# Shaping a minibinder against a DUF2442 protein

The target is a DUF2442 domain-containing protein from Pseudomonadota, possibly a single domain of a longer chain. Its site spans the N-terminal tail, a stretch of strands and loops, and neighbouring helices, mixing hydrophobic side chains with acidic ones.

Target sequence: MSHAIINIISVEKMEDYRLHFTFNDNKQQTIDFKAFLTNTRHPDIRRYLDPEKFAEYRIEYGELIWGDYELCFPIIDLYRNQLDHNVTQEAAA

Starting binder, 87 residues: SKEVFPRFLRLYNYIYLNFLDDDSPVLSEEDRERLREFKEILDEFIEDFEELLEKGNLSPGQKFMIEKFIEEAKEMKEKIQEMLDRQ

The predicted pose of the binder on its target:
């Protein structure tokens, strides 16, 4: 049975553009953001290919964000490891 | 204010995980009423996001995220309506 609320409780930075998530139901996911960042044509999103900018992620209210919501992902996309399906398949604006 | 971002994300994830993650859920009348309420709340978020776009105090990244969230909210409203129509 799924939880009524899913939150990220920890994130570990792995090599390159990979983050390892633990959710409050103890599910774990390792997600590689490189394909998303390289395939997105929007320059304000591609700037996170800079390793120093990518490393500046944080967790607020159990959600993964960069900057002041300049890049963020619904938890369902992270939980399912589906960055391309729900948020990210658009051509650049 | 920017509080709309975390509030929207919490609602979006809640609706998806509890109602939309199942291919063909059986909906009680209570579930159907909650889904109708969620559609109204999603409309309120869309209005709030559109107001933020109008005010012009956004970075390009924030504008991109808001436009994506408006699209996601509208798609979620459509999914909710499809579920309500199946009965």
């Amino acid at each position: 049975m799924s939880h009524a609320i899913i939150n990220i409780i920890s994130v570990e930075k792995m090599e390159d553009y990979r983050l390892h998530f633990t959710f409050n139901d103890n599910k774990q996911q390792t997600i590689d953001f490189k394909a998303f960042l390289t395939n997105t044509r929007h320059p304000d999103i591609r700037r996170y290919l800079d390793p120093e900018k990518f490393a500046e992620y944080r967790i607020e209210y159990g959600e993964l964000i960069w900057g002041d919501y300049e890049l963020c992902f619904p938890i369902i996309d992270l939980y399912r490891n589906q960055l391309d399906h729900n948020v990210t398949q658009e051509a650049a604006a | 204010s920017k509080e709309v971002f975390p509030r929207f994300l919490r609602l979006y994830n809640y609706i998806y995980l509890n109602f939309l993650d199942d291919d063909s859920p059986v909906l009680s009348e209570e579930d159907r009423e909650r889904l109708r309420e969620f559609k109204e709340i999603l409309d309120e978020f869309i209005e709030d996001f559109e107001e933020l776009l109008e005010k012009g105090n956004l970075s390009p990244g924030q504008k991109f995220m808001i436009e994506k969230f408006i699209e996601e909210a509208k798609e979620m409203k459509e999914k909710i309506q499809e579920m309500l129509d199946r009965q």

None of these binders has been made or assayed, so every structure and outcome here is computed.

The binder presents its first and third helices to the site. In each round a script makes swaps in the best design so far, the reference. Swapped residues always belong to the binder, and the partners they touch belong to the target.

## Round 1: Arg10Lys and Asn13Ser

On the first helix, Arg10 only grazes the target's Ile5 and Glu63, while Asn13 hydrogen-bonds to Glu63 and the backbone of Ile75 and Ile76. The pair is predicted to stabilize the complex and becomes the reference.

Lys10 forms a salt bridge with Glu63 and hydrogen-bonds to Asn7 and the Tyr61 backbone. Ser13 keeps the backbone bonds, and the binder's Leu9 gains packing on Tyr69 and Cys72. The smaller side chains may let the helix seat better.

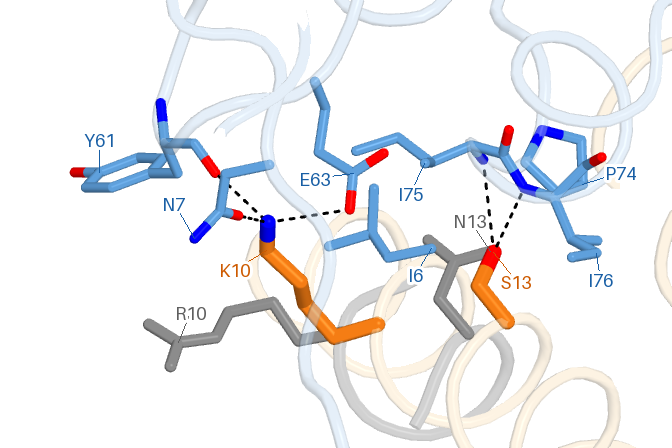
Arg10Lys and Asn13Ser near the target's Asn7, Tyr61, Glu63, Ile75 and Ile76, with old side chains gray, new ones orange and target residues blue. These views use one predicted model apiece and draw its polar contacts as dashes; only those that persist from model to model count as bonds in the text.

## Round 2: Tyr14Gln and Glu75Ala

Tyr14 rests on the target's His3; Glu75, on the third helix, has no lasting partner. These swaps are predicted to destabilize the complex and are dropped. Gln14 just brushes Ala4 and Ala75 stays free, so losing the ring against the tail is the likelier cause.

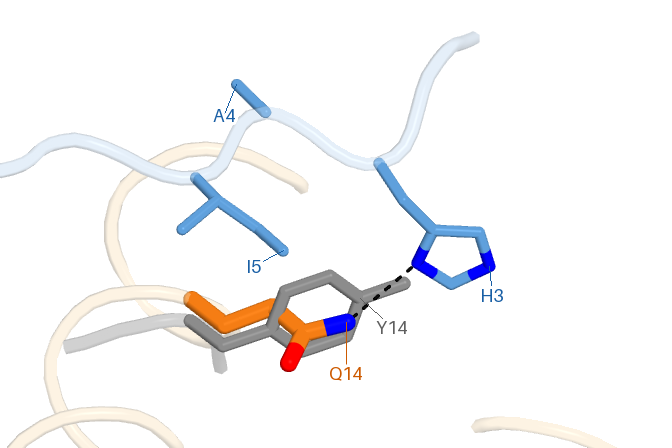
Tyr14Gln beside the target's His3, Ala4 and Ile5.

## Round 3: Lys2Thr and Ser13Glu

Lys2 makes a salt bridge with the target's Asp68, and Ser13 holds the Ile75 and Ile76 backbone. The variant is predicted to destabilize the complex, so the reference stands.

Thr2 merely touches Asp68. Glu13 loses the bond to Ile76 and brings its charge close to Glu63, and repulsion there plausibly disturbs the nearby packing of the binder's Leu9 and Tyr12.

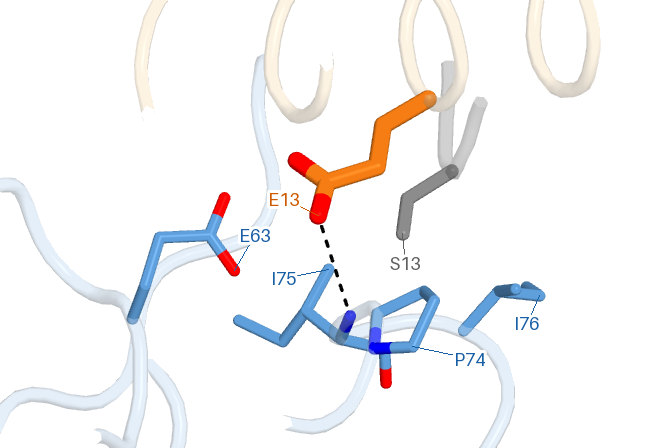
Ser13Glu with the target's Glu63, Pro74, Ile75 and Ile76.

## Round 4: Leu9Lys and Phe19Ser

Leu9 lies among the target's Glu63, Tyr69, Cys72 and Pro74, whereas Phe19 makes no steady contact. The swaps are predicted to destabilize the complex severely and are discarded. No reliable pose emerges, so new contacts cannot be read, but burying a charge in that largely nonpolar patch would be costly.

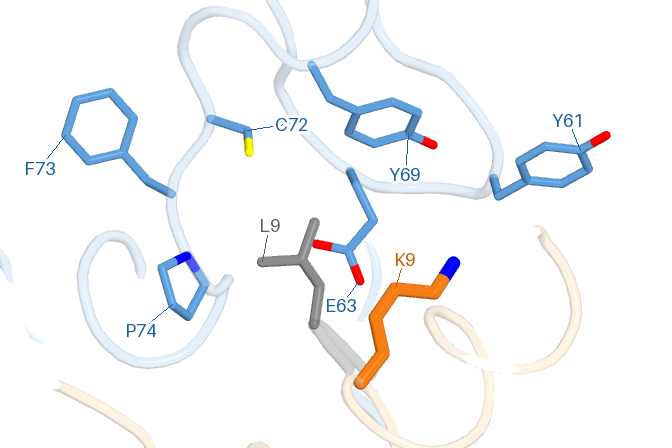
Leu9Lys, laid onto the earlier design's pose, among the target's Glu63, Tyr69, Cys72 and Pro74.

## Round 5: Leu9Ile and Asp21Glu

Leu9 occupies that same patch, and Asp21, in a loop, skims the target's Arg80. This pair is predicted to destabilize the complex and is set aside. Ile9 trades Tyr69 for Ile75, and Glu21 finds no partner. Isoleucine branches closer to the backbone, so shape may matter here as well as hydrophobicity.

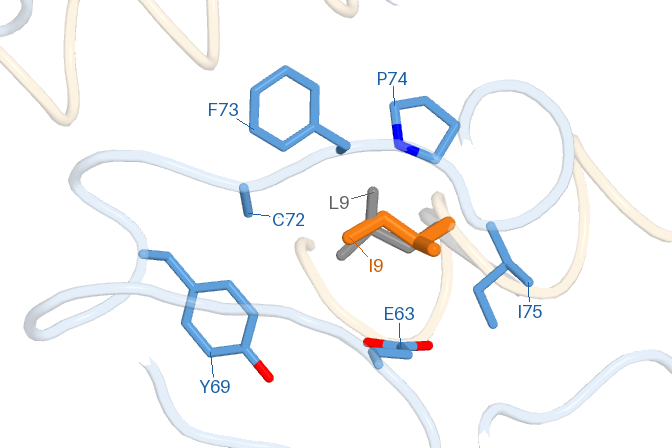
Leu9Ile among the target's Glu63, Tyr69, Cys72, Pro74 and Ile75.

## Round 6: Arg34Leu and Gln62Val

Arg34, on the second helix, has no steady partner. Gln62, on the third, hydrogen-bonds to the side chain and backbone of the target's Asp68 and leans on Glu70. The change is predicted to destabilize the complex and is not kept.

Leu34 hardly reaches His3. Val62 touches both acids but cannot hydrogen-bond to them, which probably hurts, and the binder's Ser59 loses its bond to Glu70.

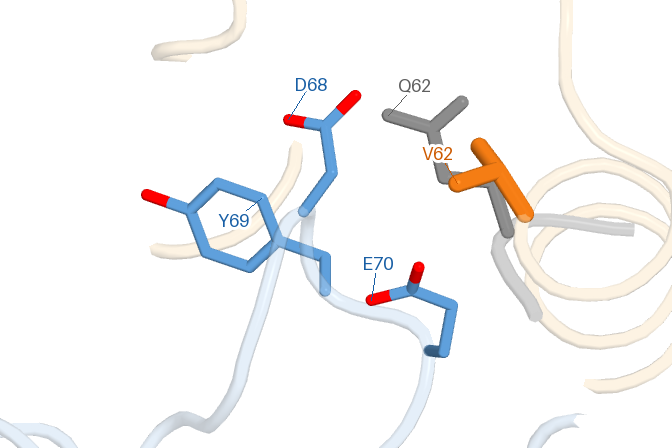
Gln62Val against the target's Asp68, Tyr69 and Glu70.

## Round 7: Ser59Asn and Gln62Lys

Ser59, in the loop before the third helix, hydrogen-bonds to the target's Glu70, and Gln62 to Asp68. Together the swaps are predicted to destabilize the complex, leaving the reference in place. Asn59 keeps its bond. Lys62 forms a salt bridge with Asp68 but gives up the backbone bond and Glu70, apparently a poor exchange.

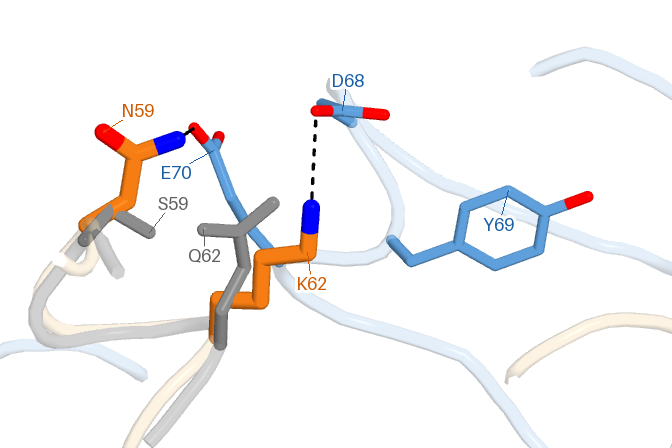
Gln62Lys and Ser59Asn by the target's Asp68, Tyr69 and Glu70.

## Round 8: Phe5Leu and Leu17Gln

Phe5 sits on the target's Tyr69, and Leu17 on Ala4, Ile6 and Ile76. The predicted stability of the complex hardly moves, and neither swap is kept. Leu5 still covers Tyr69, while Gln17 retains only Ile6. The contacts don't explain why that loss is tolerated.

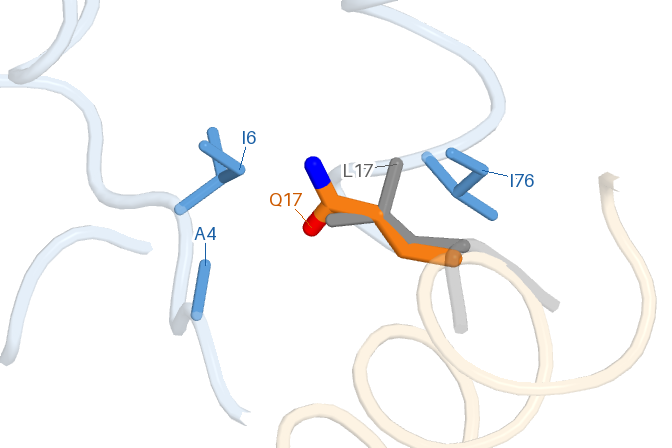
Leu17Gln with the target's Ala4, Ile6 and Ile76.

## Round 9: Ser59Asn and Glu72Tyr

Ser59 bonds to the target's Glu70, and Glu72, on the third helix, lies near the like-charged Asp77. The complex is predicted to be about as stable as before, so the reference stays. Asn59 again holds Glu70, and Tyr72 packs against Pro74 and His85. Asn59 seems tolerated, which points toward Lys62 in round 7.

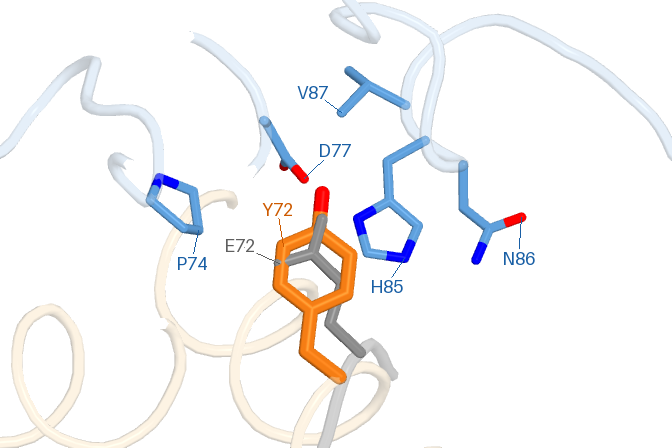
Glu72Tyr near the target's Pro74, Asp77 and His85.

## Round 10: Asn18Met and Glu75Lys

Asn18 touches the target's His3 and hydrogen-bonds to the Ala4 backbone; Glu75 has no partner. Predicted stability is essentially unchanged, and the swaps are left behind. Met18 only brushes His3 and Lys75 stays free, suggesting that this backbone bond contributes little.

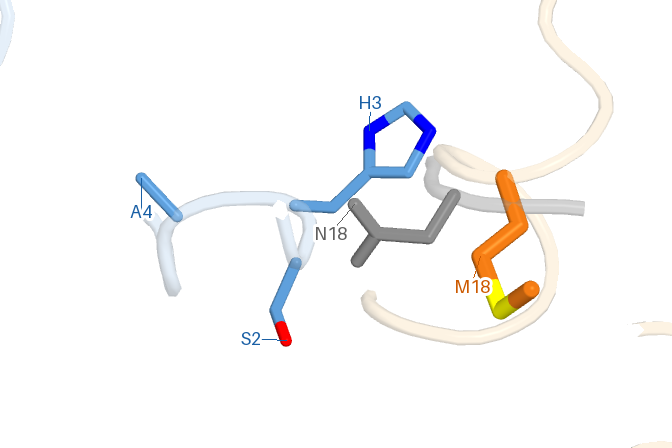
Asn18Met beside the target's Ser2, His3 and Ala4.

## Round 11: Tyr14Phe and Leu17Tyr

Tyr14 contacts the target's His3, and Leu17 spans Ala4, Ile6 and Ile76. These swaps are predicted to stabilize the complex, and both enter the reference.

Phe14 lies along His3, Ala4 and Ile5, while Tyr17 keeps leucine's partners and adds Tyr79. Broader burial of nonpolar surface is the likely reason, though the credit cannot be divided.

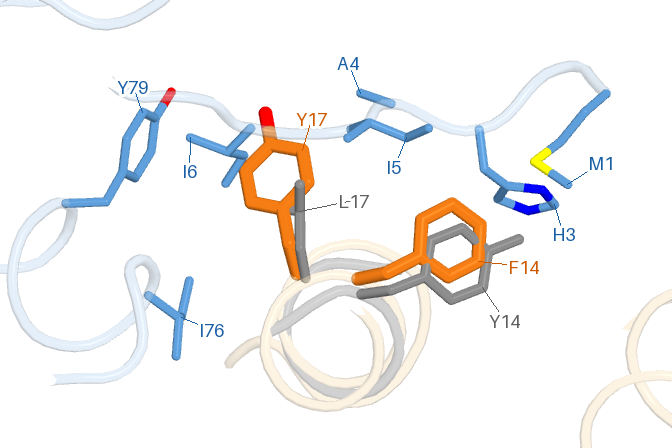
Leu17Tyr and Tyr14Phe against the target's His3, Ala4, Ile5, Ile6, Ile76 and Tyr79.

## Round 12: Lys2Asn and Gln62His

Lys2 and Gln62 both engage the target's Asp68, by salt bridge and hydrogen bonds respectively. The pair is predicted to leave the complex about as stable and is not adopted.

Asn2 lets go, so that salt bridge looks dispensable. His62 preserves the bond to the Asp68 backbone, which valine and lysine both lack, and this may be what the position needs.

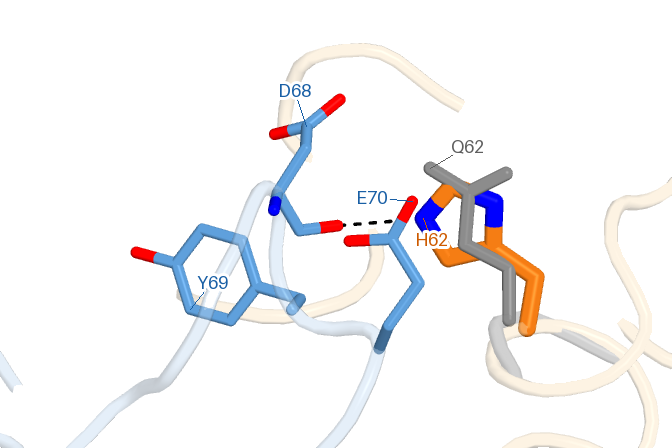
Gln62His by the target's Asp68, Tyr69 and Glu70.

## Round 13: Tyr12Asp and Glu72Asp

Tyr12 covers the target's Pro74 and Ile76, and Glu72 sits near Asp77. The swaps are predicted to destabilize the complex and are dropped. Asp12 reaches only Pro74, Asp72 scarcely touches it, and the binder's Ser13 stops packing on Ile76. Short acids are probably poor covers for this hydrophobic surface.

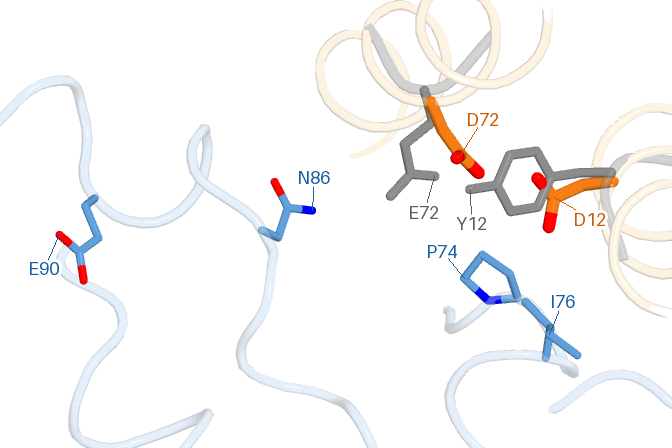
Tyr12Asp and Glu72Asp around the target's Pro74 and Ile76.

## Round 14: Phe19Tyr and Phe64Asn

Phe19 now touches the target's His3, and Phe64, on the third helix, rests on His42 and Ile45. Little change is predicted in the stability of the complex, and the reference holds. Tyr19 adds a hydrogen bond to His3 while Asn64 loses Ile45; the effects may cancel, or both may be small.

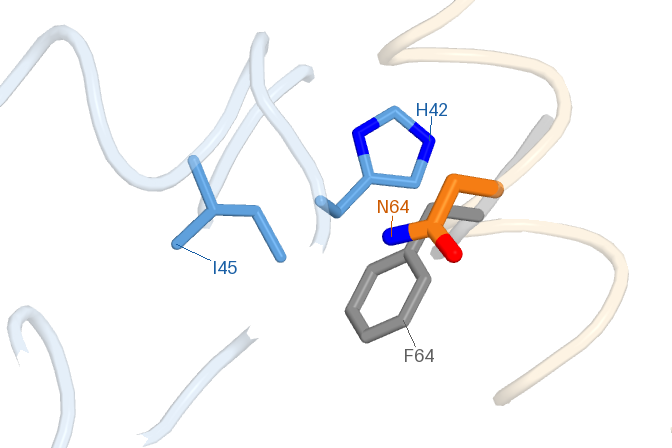
Phe64Asn beside the target's His42 and Ile45.

## Round 15: Tyr16Arg and Phe64Tyr

Tyr16 packs against the target's Ile76, and Phe64 against His42 and Ile45. The combination is predicted to stabilize the complex and is carried forward.

Arg16 keeps Ile76 and adds a salt bridge with Asp77 and a hydrogen bond to Gln82, despite the nearby Arg80. The binder's Glu72 also no longer crowds Asp77. Tyr64 has the same partners as before, so arginine is the likelier contributor.

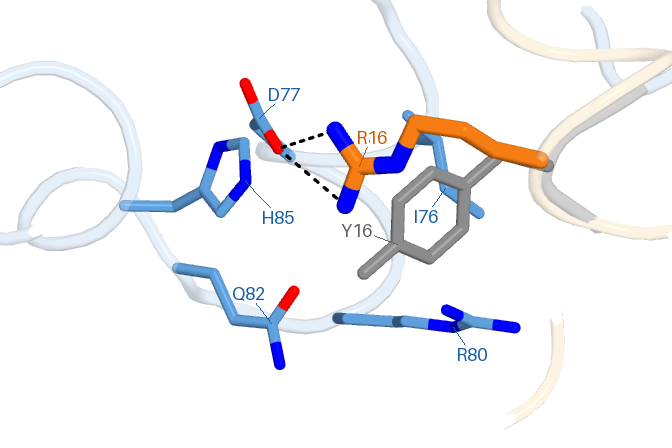
Tyr16Arg among the target's Ile76, Asp77, Arg80 and Gln82.

## Round 16: Pro6Leu and Glu72Tyr

Pro6 touches the target's Tyr61 and Tyr69, while Glu72 now just grazes His85 and Asn86. This variant is predicted to stabilize the complex and becomes the reference.

Leu6 keeps both tyrosines and adds Glu63, and Tyr72 settles on Pro74. Leucine may fill the space better and suit a helix better than proline. Tyr72 brought no evident gain in round 9, though the surrounding design differed.

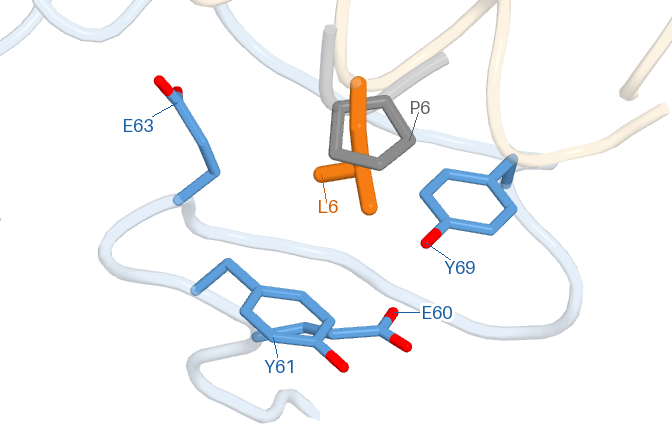
Pro6Leu with the target's Tyr61, Glu63 and Tyr69.

## Round 17: Lys2Glu and Met65Tyr

Lys2 now leans on the target's Tyr69, and Met65, on the third helix, lies along Glu70, Leu71 and Cys72. The swaps are predicted to destabilize the complex and are not retained.

Glu2 brings negative charge close to Asp68. Tyr65 adds Ile45 and a bond to the Cys72 backbone, yet the binder's Tyr12 loses Ile76. Either repulsion or the bulkier ring could be responsible.

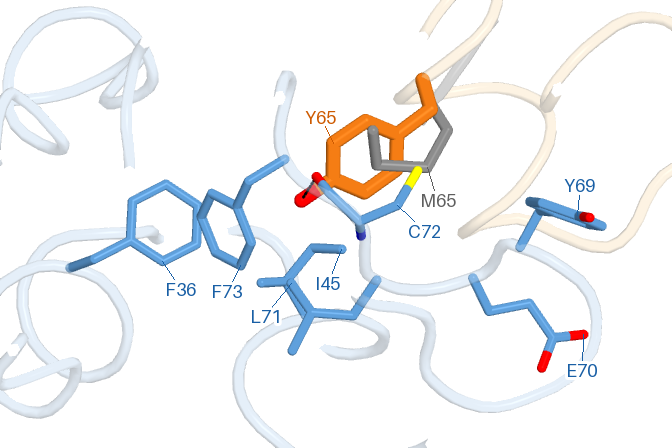
Met65Tyr among the target's Ile45, Glu70, Leu71 and Cys72.

## Round 18: Asp21Gln and Glu71Tyr

Asp21 now forms a salt bridge with the target's Arg80, and Glu71, on the third helix, brushes Asn86. The predicted effect on the complex is roughly neutral, so the reference remains. Gln21 loses its partner and Tyr71 meets Gln89, peripheral changes that may offset each other.

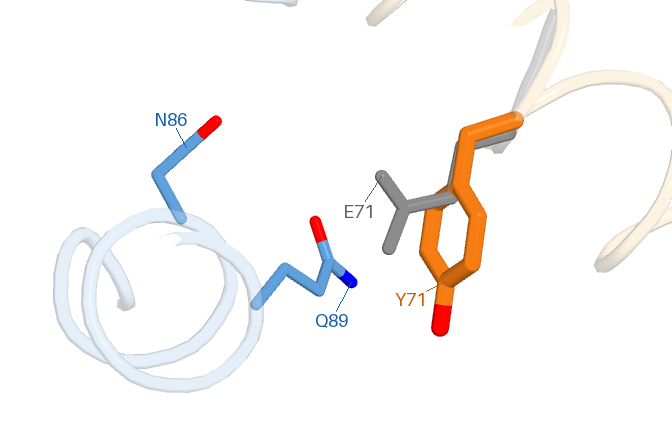
Glu71Tyr near the target's Asn86 and Gln89.

## Round 19: Leu9Asn and Tyr12Leu

Leu9 packs against the target's Glu63, Cys72 and Pro74, and Tyr12 against Pro74 and Ile76. The pair is predicted to destabilize the complex strongly and is discarded. Both new side chains retain only Pro74, which probably strips cover from the hydrophobic centre of the site.

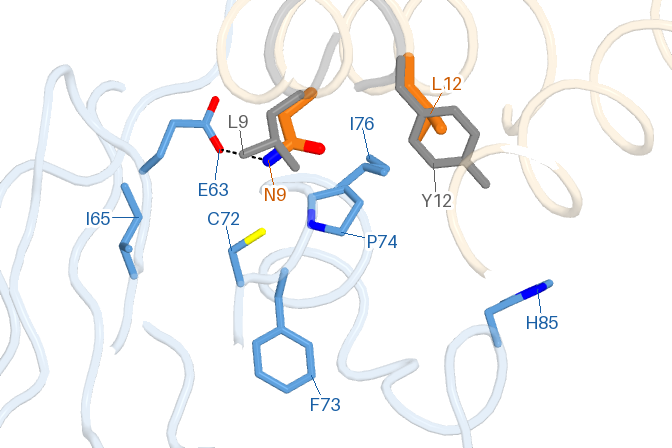
Leu9Asn and Tyr12Leu around the target's Glu63, Cys72, Pro74 and Ile76.

## The best design

The round 16 design is best overall, with a confidently modelled interface and a complex predicted to be far more stable than at the start. It carries Pro6Leu, Arg10Lys, Asn13Ser, Tyr14Phe, Tyr16Arg, Leu17Tyr, Phe64Tyr and Glu72Tyr.

Final sequence: SKEVFLRFLKLYSFIRYNFLDDDSPVLSEEDRERLREFKEILDEFIEDFEELLEKGNLSPGQKYMIEKFIEYAKEMKEKIQEMLDRQ

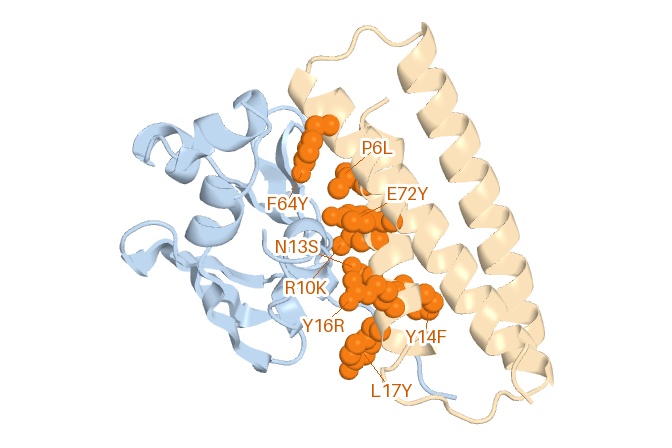
The whole final complex, target pale blue and binder pale orange, with side chains that differ from the start as orange spheres.

## What this target wants

Because the swaps came in pairs, preferences at single positions are inferences. The predictions favor an interface carried by the binder's first helix, with Leu9 and Tyr12 covering the target's Cys72, Pro74 and Ile76. Around them, they favor leucine at binder position 6, aromatic rings at 14 and 17 against the tail, and a small serine at 13 bonding to the target's backbone. Lys10 and Arg16 answer the target's Glu63 and Asp77.

On the third helix, the predictions favor a side chain at 62 that bonds to the target's Asp68 backbone, as glutamine and histidine do. Methionine at 65 and tyrosines at 64 and 72 complete the best design, with less evidence that each is needed.

They disfavor polar, charged or beta-branched replacements at binder position 9, losing the ring at 12 or 14, and acids at 2 or 13, where the target is already negative.